# Mutations in a minibinder against ribosomal protein uS8

A tyrosine at the very end of the target chain sits in a site it shares with a strand valine, a leucine- and methionine-bearing loop, and a basic loop. The target is small ribosomal subunit protein uS8 from Verrucomicrobiota, and the binder is a helical protein of 75 residues. All structures and binding effects described here are computed, and none is measured.

Target sequence: MQTDPLGDFLTTLRNASRSAKSEVVTNYSRMKSDVAHILKREGYVSDVEVLSENKAKPQLKVVLKGNGKSRAIVSITRLSKPGLRRYVNADNIPNILGGMGVSVVSTSQGVLAGHEAKKRRLGGELLLSIY

Starting binder: GEEEEEEEEEEEELFERFAQLAQLVNKIEENGGEPSEEDLEEARRMAREFREEEVDGMPERNRKIFRYIERLLEQ

This is the structural model for those sequences.
Amino acid sequence: MQTDPLGDFLTTLRNASRSAKSEVVTNYSRMKSDVAHILKREGYVSDVEVLSENKAKPQLKVVLKGNGKSRAIVSITRLSKPGLRRYVNADNIPNILGGMGVSVVSTSQGVLAGHEAKKRRLGGELLLSIY
Amino acid sequence: GEEEEEEEEEEEELFERFAQLAQLVNKIEENGGEPSEEDLEEARRMAREFREEEVDGMPERNRKIFRYIERLLEQ
């Protein structure tokens, strides 16, 4: 069984965006939630909500933006993978499409957008890029 | 009607062409300072196939990405 919950989450988002779904719901995890909130703050998704009706198995709901030619997500790429982790220092955090896209980095201060991590001079695990 | 469905299909094809170009350029930039000439030539060809009307009709964000790509490839 493949055990890359973040990768699976990103694939779900990518597929839902391509098929013009309005939202996705997945099992909650702190990592998924942290990543999803970055995506909301950066304008790629409309809303992020934790669904706690069953406290033993909380869910994460992500509301997508746009459809057709107004889709907010062009591409999502999983960079650091369980079988091949990818770490960068602050100076080596990549600039995605000249700043038009965003990288997401897991740092000692939490999950940050790459530009936020760079301003704080923090490196970490380069999780994904999105544009 | 039938005219609206054709416009939606054309918009989907335009989006797919744009997304493929952006993906290739992102790959080129990820390779740092050593992109393959094959990828560069392919990206230039893909960019040239966009008509001005198609670019002008893109959402503002996508148009900005396309213009960045043009400047990058103009070298």

The starting design is the first lead. Its first helix runs past target K69, R71, V74, Y131 and L97, while its fourth meets target Y44, L97, G98 and M100. Mutations always refer to the binder.

## E11L, N26H and R61N

E11L/N26H/R61N greatly improves predicted affinity. In the first helix, L11 still rests against target K69, while H26 adds a hydrogen bond to target Y131 and reaches L97. In the fourth, N61 trades arginine's hydrogen bonds to target Y44 and the M100 backbone for bonds to the E42 and G43 backbone. Elsewhere, binder E8 and Q23 gain contacts, and E12, E16 and E29 lose polar ones. Short polar side chains may fit these spots well, although no mutation is tested separately. This mutant becomes the current lead.

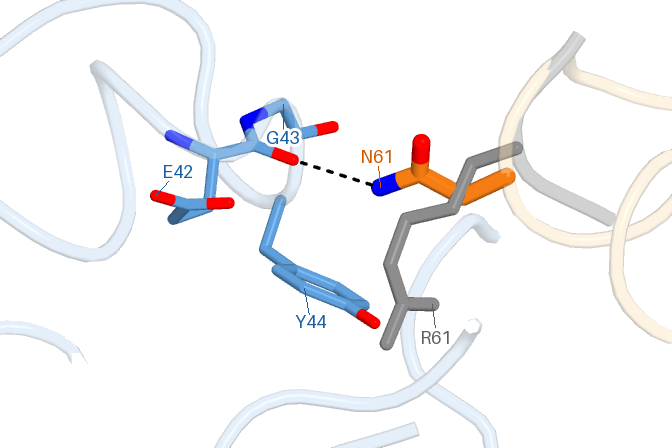
R61N beside target E42, G43 and Y44, with the old binder overlaid on the new pose, the old side chain gray, the new one orange and target residues blue. The close-ups each come from a single predicted structure, whose polar contacts are dashed; the description keeps to bonds found in a majority of the models.

## A19T, A22G and I65Y

A19T/A22G/I65Y sharply weakens predicted binding, and no reliable pose emerges. In the lead, A19 grazes target V74, A22 lies against Y131, and I65 fits among L97, M100 and Y131. Glycine removes a methyl group and can loosen a helix, while tyrosine may crowd the space isoleucine fills.

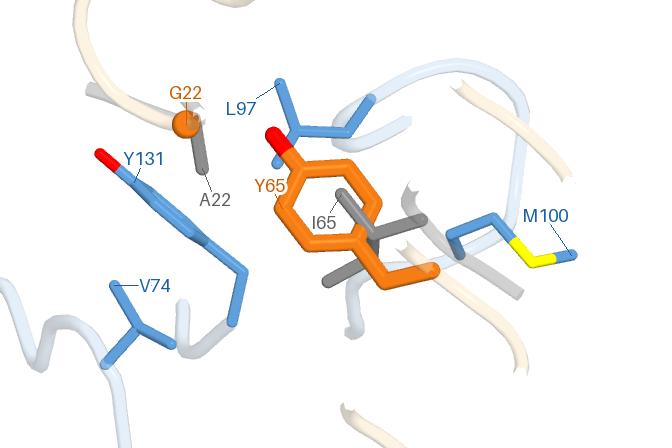
I65Y and A22G with target V74, L97, M100 and Y131.

## L11Q, E12Q, F18W and A22D

Relative to the current lead, L11Q/E12Q/F18W/A22D makes the modelled interaction far weaker, leaving the pose uncertain. Q12 cannot form the salt bridge that E12 makes with target K69, which L11 also contacts. Tryptophan may be too large against target V74, and D22 would put a charge against the Y131 ring.

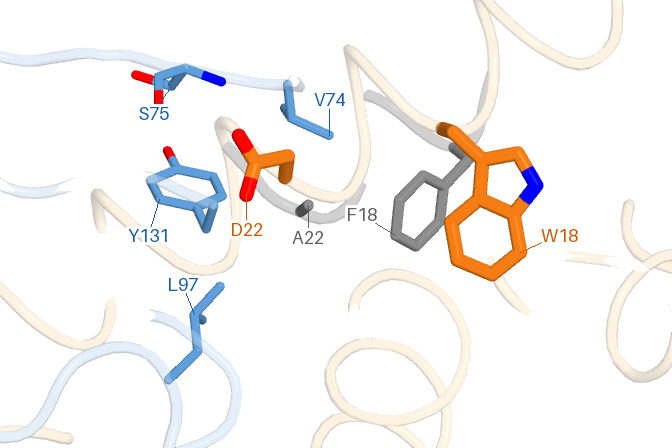
A22D and F18W overlaid on the lead's pose, near target V74, L97 and Y131.

## L14I, Q23H, I28M and P59L

The L14I/Q23H/I28M/P59L mutant is predicted to bind more tightly than the current lead. In the binder loop, P59 lies against target S70, whereas L59 reaches R71 and A72, plausibly covering more nonpolar surface. Positions 14 and 28 make no steady target contact, and H23 gives up glutamine's packing on target V74 and only brushes Y131. Binder E8 gains a salt bridge to target K69 and F15 reaches S70, while N61 loses its bond to G43. All four mutations are carried forward in the new lead.

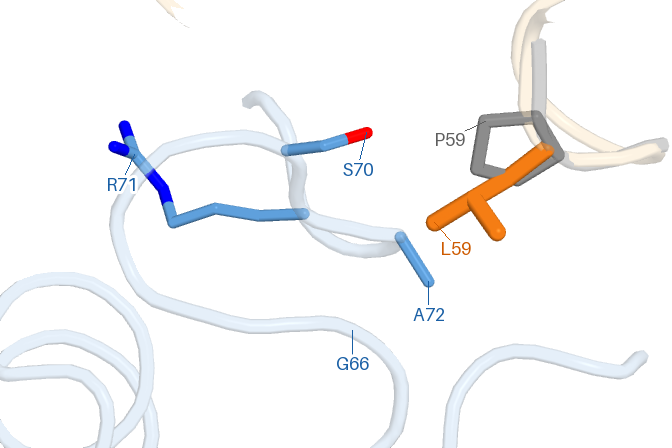
P59L with target G66, S70, R71 and A72.

## V25H, E29D, K64V and Y68N

For V25H/E29D/K64V/Y68N, the prediction is much worse binding, with no dependable pose. The lead's V25 meets target L97, and its Y68 covers L97, G98 and M100, a patch that E29 and K64 only skim. Polar replacements at 25 and 68 probably cover this hydrophobic loop poorly.

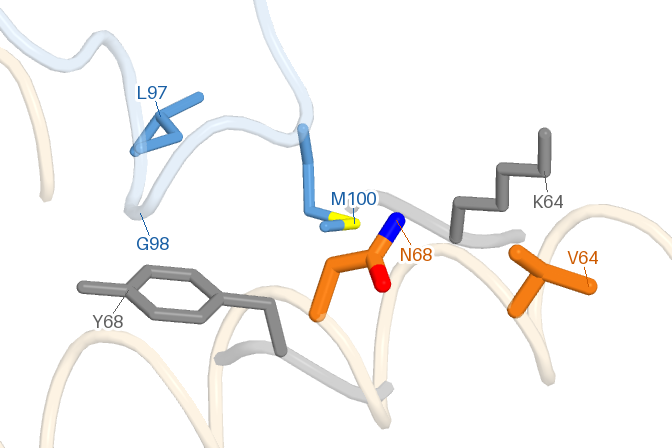
Y68N and K64V overlaid on the lead's pose, beside target L97, G98 and M100.

## E3G, K27R and G57S

E3G/K27R/G57S greatly lowers predicted affinity, and the binder cannot be placed with confidence. None of these positions steadily touches the target in the lead, so contacts do not explain the loss. Adding or removing glycine might alter the binder's own fold.

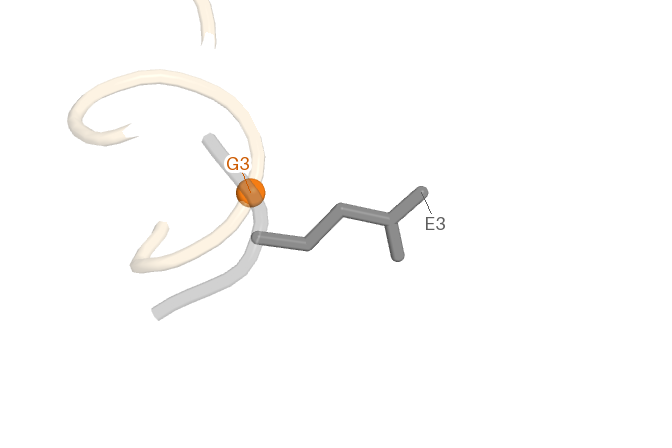
E3G overlaid on the lead's pose, with no target residue close enough to draw.

## E10R, E34N and E38A

E10R/E34N/E38A has essentially no effect on predicted binding. These positions, in the first helix, a loop and the second helix, make no steady target contact before or after, which may explain why they tolerate changes in charge. Binder F15 loses its contact with target S70, and the lead is unchanged.

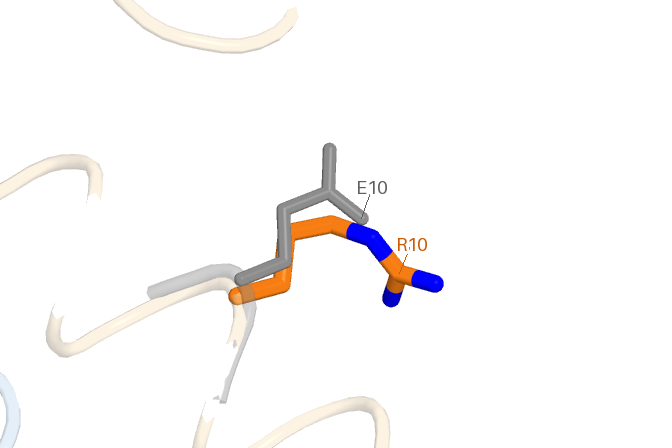
E10R, with no target residue near enough to appear.

## E12N, L59K, N62Q and Y68F

Against the current lead, E12N/L59K/N62Q/Y68F makes the computed interaction much weaker and yields no trustworthy pose. N12 removes an acid beside target K69, and K59 would bring a positive charge toward R71. Glutamine may be too long to preserve N62's hydrogen bond to the target A72 backbone. F68 keeps the ring, so the role of the missing hydroxyl remains open.

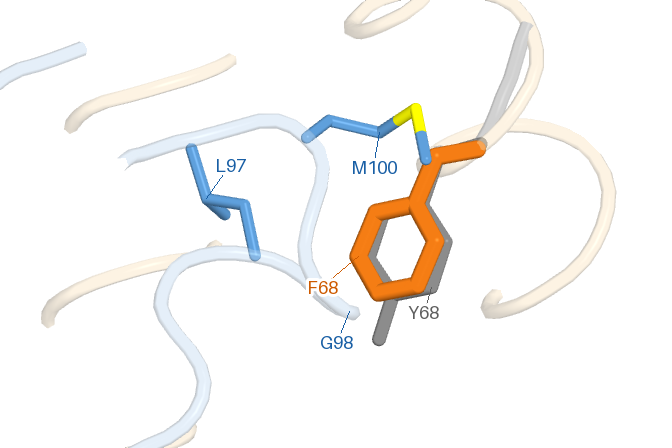
Y68F overlaid on the lead's pose, next to target L97, G98 and M100.

## E12L, A19F and A22P

The E12L/A19F/A22P mutant is expected to bind far less tightly than the current lead, and its pose is unresolved. Proline probably distorts the first helix where A22 meets target Y131. F19 adds bulk where alanine just reaches target V74, and L12 removes the charge beside K69.

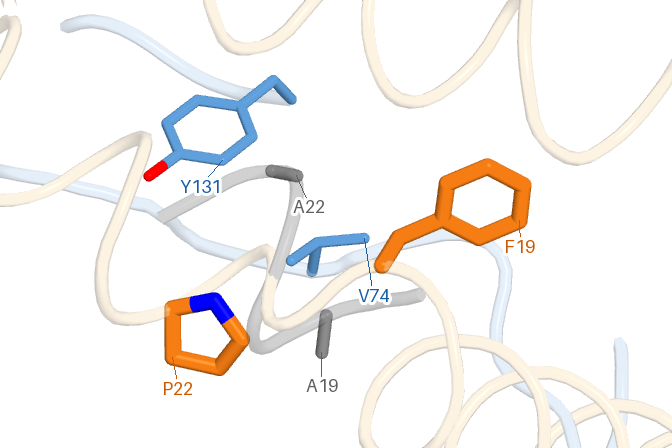
A22P and A19F overlaid on the lead's pose, with target V74 and Y131.

## E60P, N61E and N62H

For E60P/N61E/N62H, much worse binding is predicted. At the start of the fourth helix, position 60 stays clear of the target. E61 forms a salt bridge with target K65 but gives up asparagine's contacts with E42, G43 and Y44. H62 bonds to the target backbone at R71 as well as A72, and binder E29 and Y68 also gain backbone bonds. However, F15 leaves target R71, and I65 leaves L97 and Y131. The new polar contacts apparently do not repay these losses.

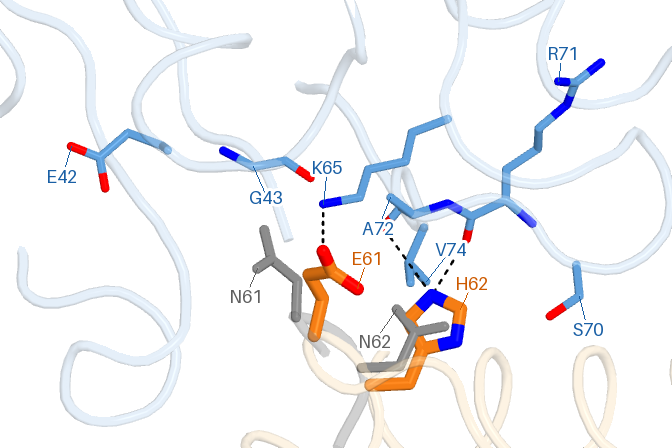
N62H and N61E among target E42, G43, K65, R71 and A72.

## E8D, F15L, V25R and E29R

E8D/F15L/V25R/E29R severely reduces predicted affinity, with no convincing pose. Aspartate shortens the acid that pairs with target K69, and leucine may not span S70, R71 and V74 as F15 does. The arginines would put long, charged side chains beside target L97.

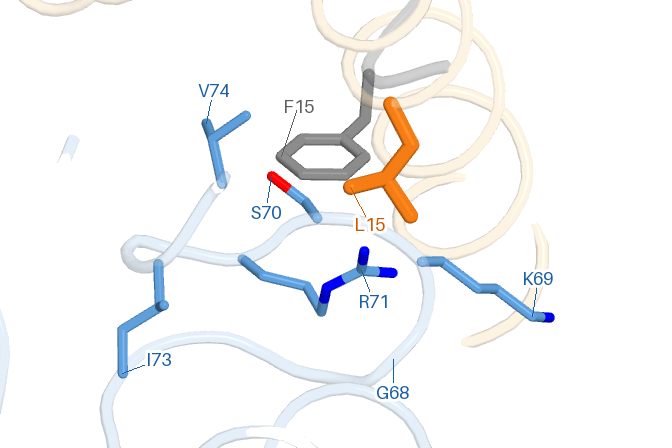
F15L overlaid on the lead's pose, near target K69, S70, R71 and V74.

## F18V, E29A and I65M

F18V/E29A/I65M greatly weakens modelled binding, and the pose shifts. V18 loses phenylalanine's contact with target V74 and only grazes S70. M65 keeps target M100 but exchanges L97 and Y131 for V74, while A29 settles against L97 and Y131. Binder E16 now pairs with target K69 as E8 and E12 lose it. The original side chains at 18 and 65 may help hold the helices in place.

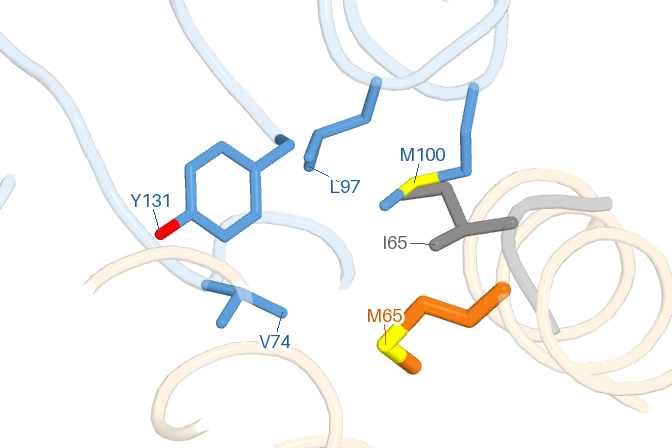
I65M with target V74, L97, M100 and Y131.

## E8D, F15L, L59V and I65M

Compared with the current lead, E8D/F15L/L59V/I65M makes the predicted interaction far weaker, with no secure placement. Shorter side chains at 8, 15 and 59 may fall short of the target's K69–V74 stretch. Flexible methionine may also fit less snugly than isoleucine among target L97, M100 and Y131.

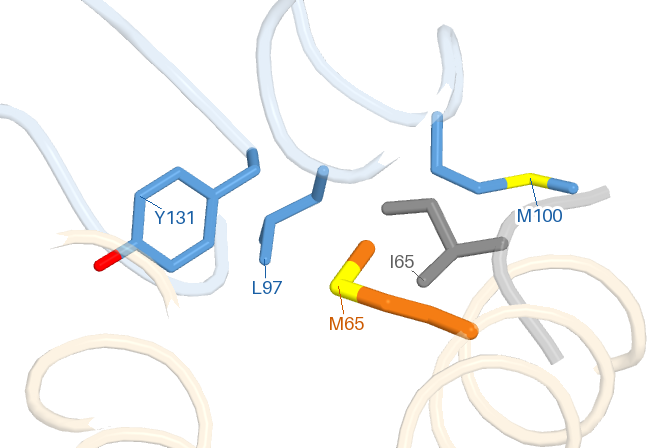
I65M beside target L97, M100 and Y131.

## L11V, E29A, N61R and K64R

The L11V/E29A/N61R/K64R mutant is predicted to bind less tightly than the current lead. Restored R61 hydrogen-bonds to target Y44 and the backbone of E42 and M100. V11 and R64 remain marginal contacts, and A29 no longer steadily reaches the target. Binder V25 and I65 both lose target L97, which may outweigh the extra hydrogen bonding.

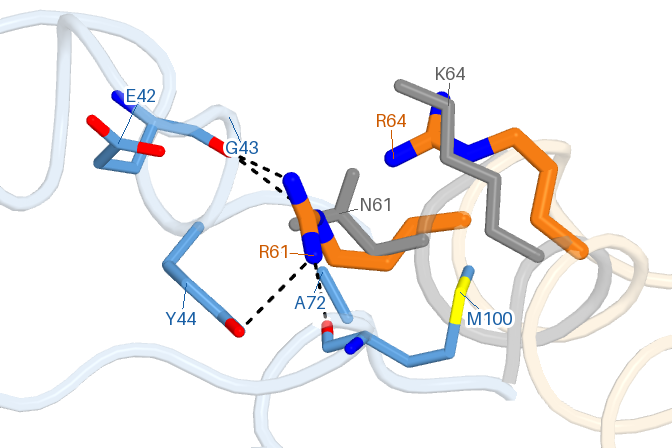
N61R and K64R with target E42, G43, Y44 and M100.

## F15Q, A22I, L59S and I65W

For F15Q/A22I/L59S/I65W, the expectation is much worse binding, and no clear pose is found. Q15 and S59 remove hydrophobic cover around target R71. I22 and W65 both add bulk next to target Y131, possibly holding the helices away from it.

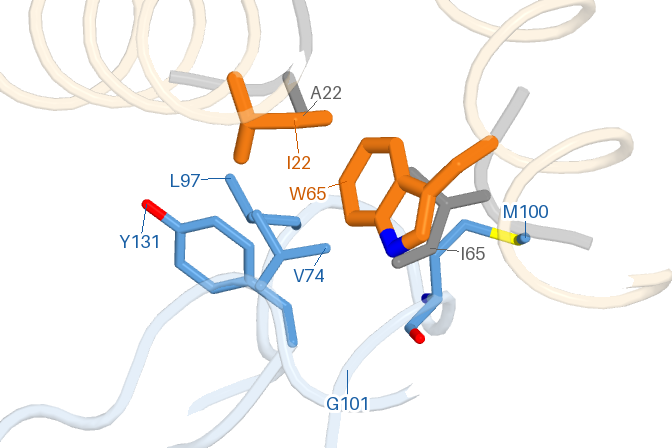
I65W and A22I near target V74, L97, M100 and Y131.

## F15Q, V25S, H26W and I65W

F15Q/V25S/H26W/I65W strongly lowers predicted affinity and leaves the pose in doubt. Q15 removes the ring lying on target S70, R71 and V74, and S25 offers L97 little nonpolar surface. Tryptophans at 26 and 65 may overfill the space around target L97 and Y131.

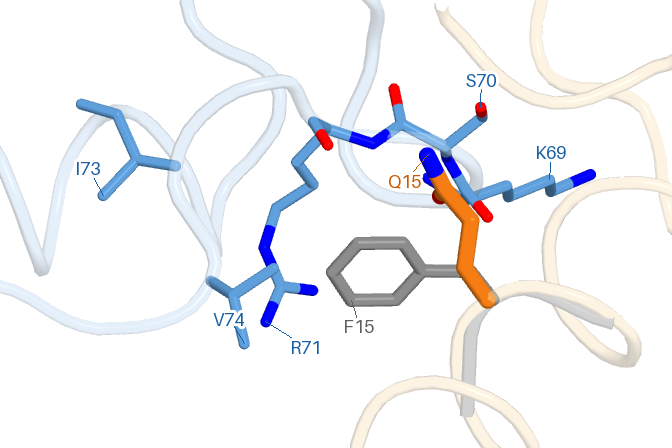
F15Q overlaid on the lead's pose, with target K69, S70, R71 and V74.

## E8K, E12R and Y68R

E8K/E12R/Y68R greatly weakens computed binding. K8 and R12 still lie against target K69, but the salt bridge is gone and like charges probably repel. R68 bonds to the target G98 backbone and keeps M100, yet loses L97. Binder H26 also leaves target L97 and N61 leaves Y44, despite E29 gaining backbone bonds to L97 and G98.

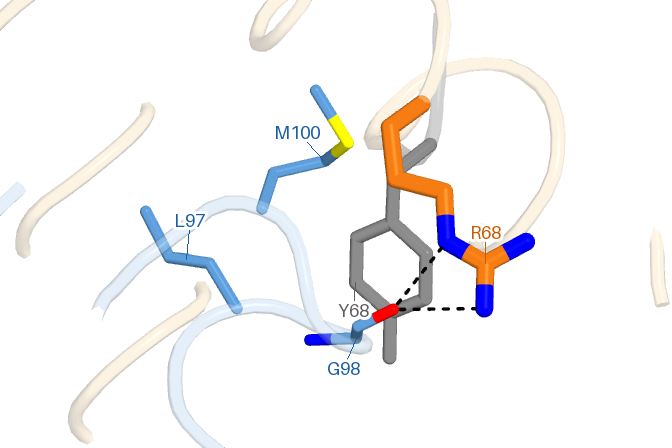
Y68R against target L97, G98 and M100.

## The final design and the target's preferences

The best design overall carries E11L, L14I, Q23H, N26H, I28M, P59L and R61N. It is predicted to bind far better than the start, with a confidently modelled interface.

Final binder: GEEEEEEEEELEEIFERFAQLAHLVHKMEENGGEPSEEDLEEARRMAREFREEEVDGMLENNRKIFRYIERLLEQ

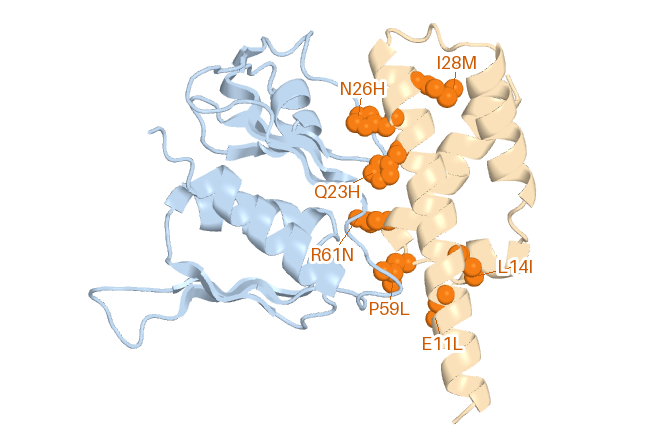
The final complex, with the target pale blue, the binder pale orange and side chains that differ from the start as orange spheres.

Because mutations come in groups, preferences at single positions are inferences. The predictions favor hydrophobic cover of target L97, M100 and Y131, supplied by a small A22, branched V25 and I65, and the rings of H26 and Y68. They also favor phenylalanines at 15 and 18 against target V74, leucine at 59 against R71 and A72, and glutamates at 8 and 12 beside K69. Short amides at 61 and 62 suit the target backbone at E42 and A72.

The predictions argue against positive charge facing target K69, bulkier side chains at 22 and 65, smaller ones at 15 and 18, and glycine or proline in the first helix. They also disfavor gaining hydrogen bonds at the cost of packing on target L97.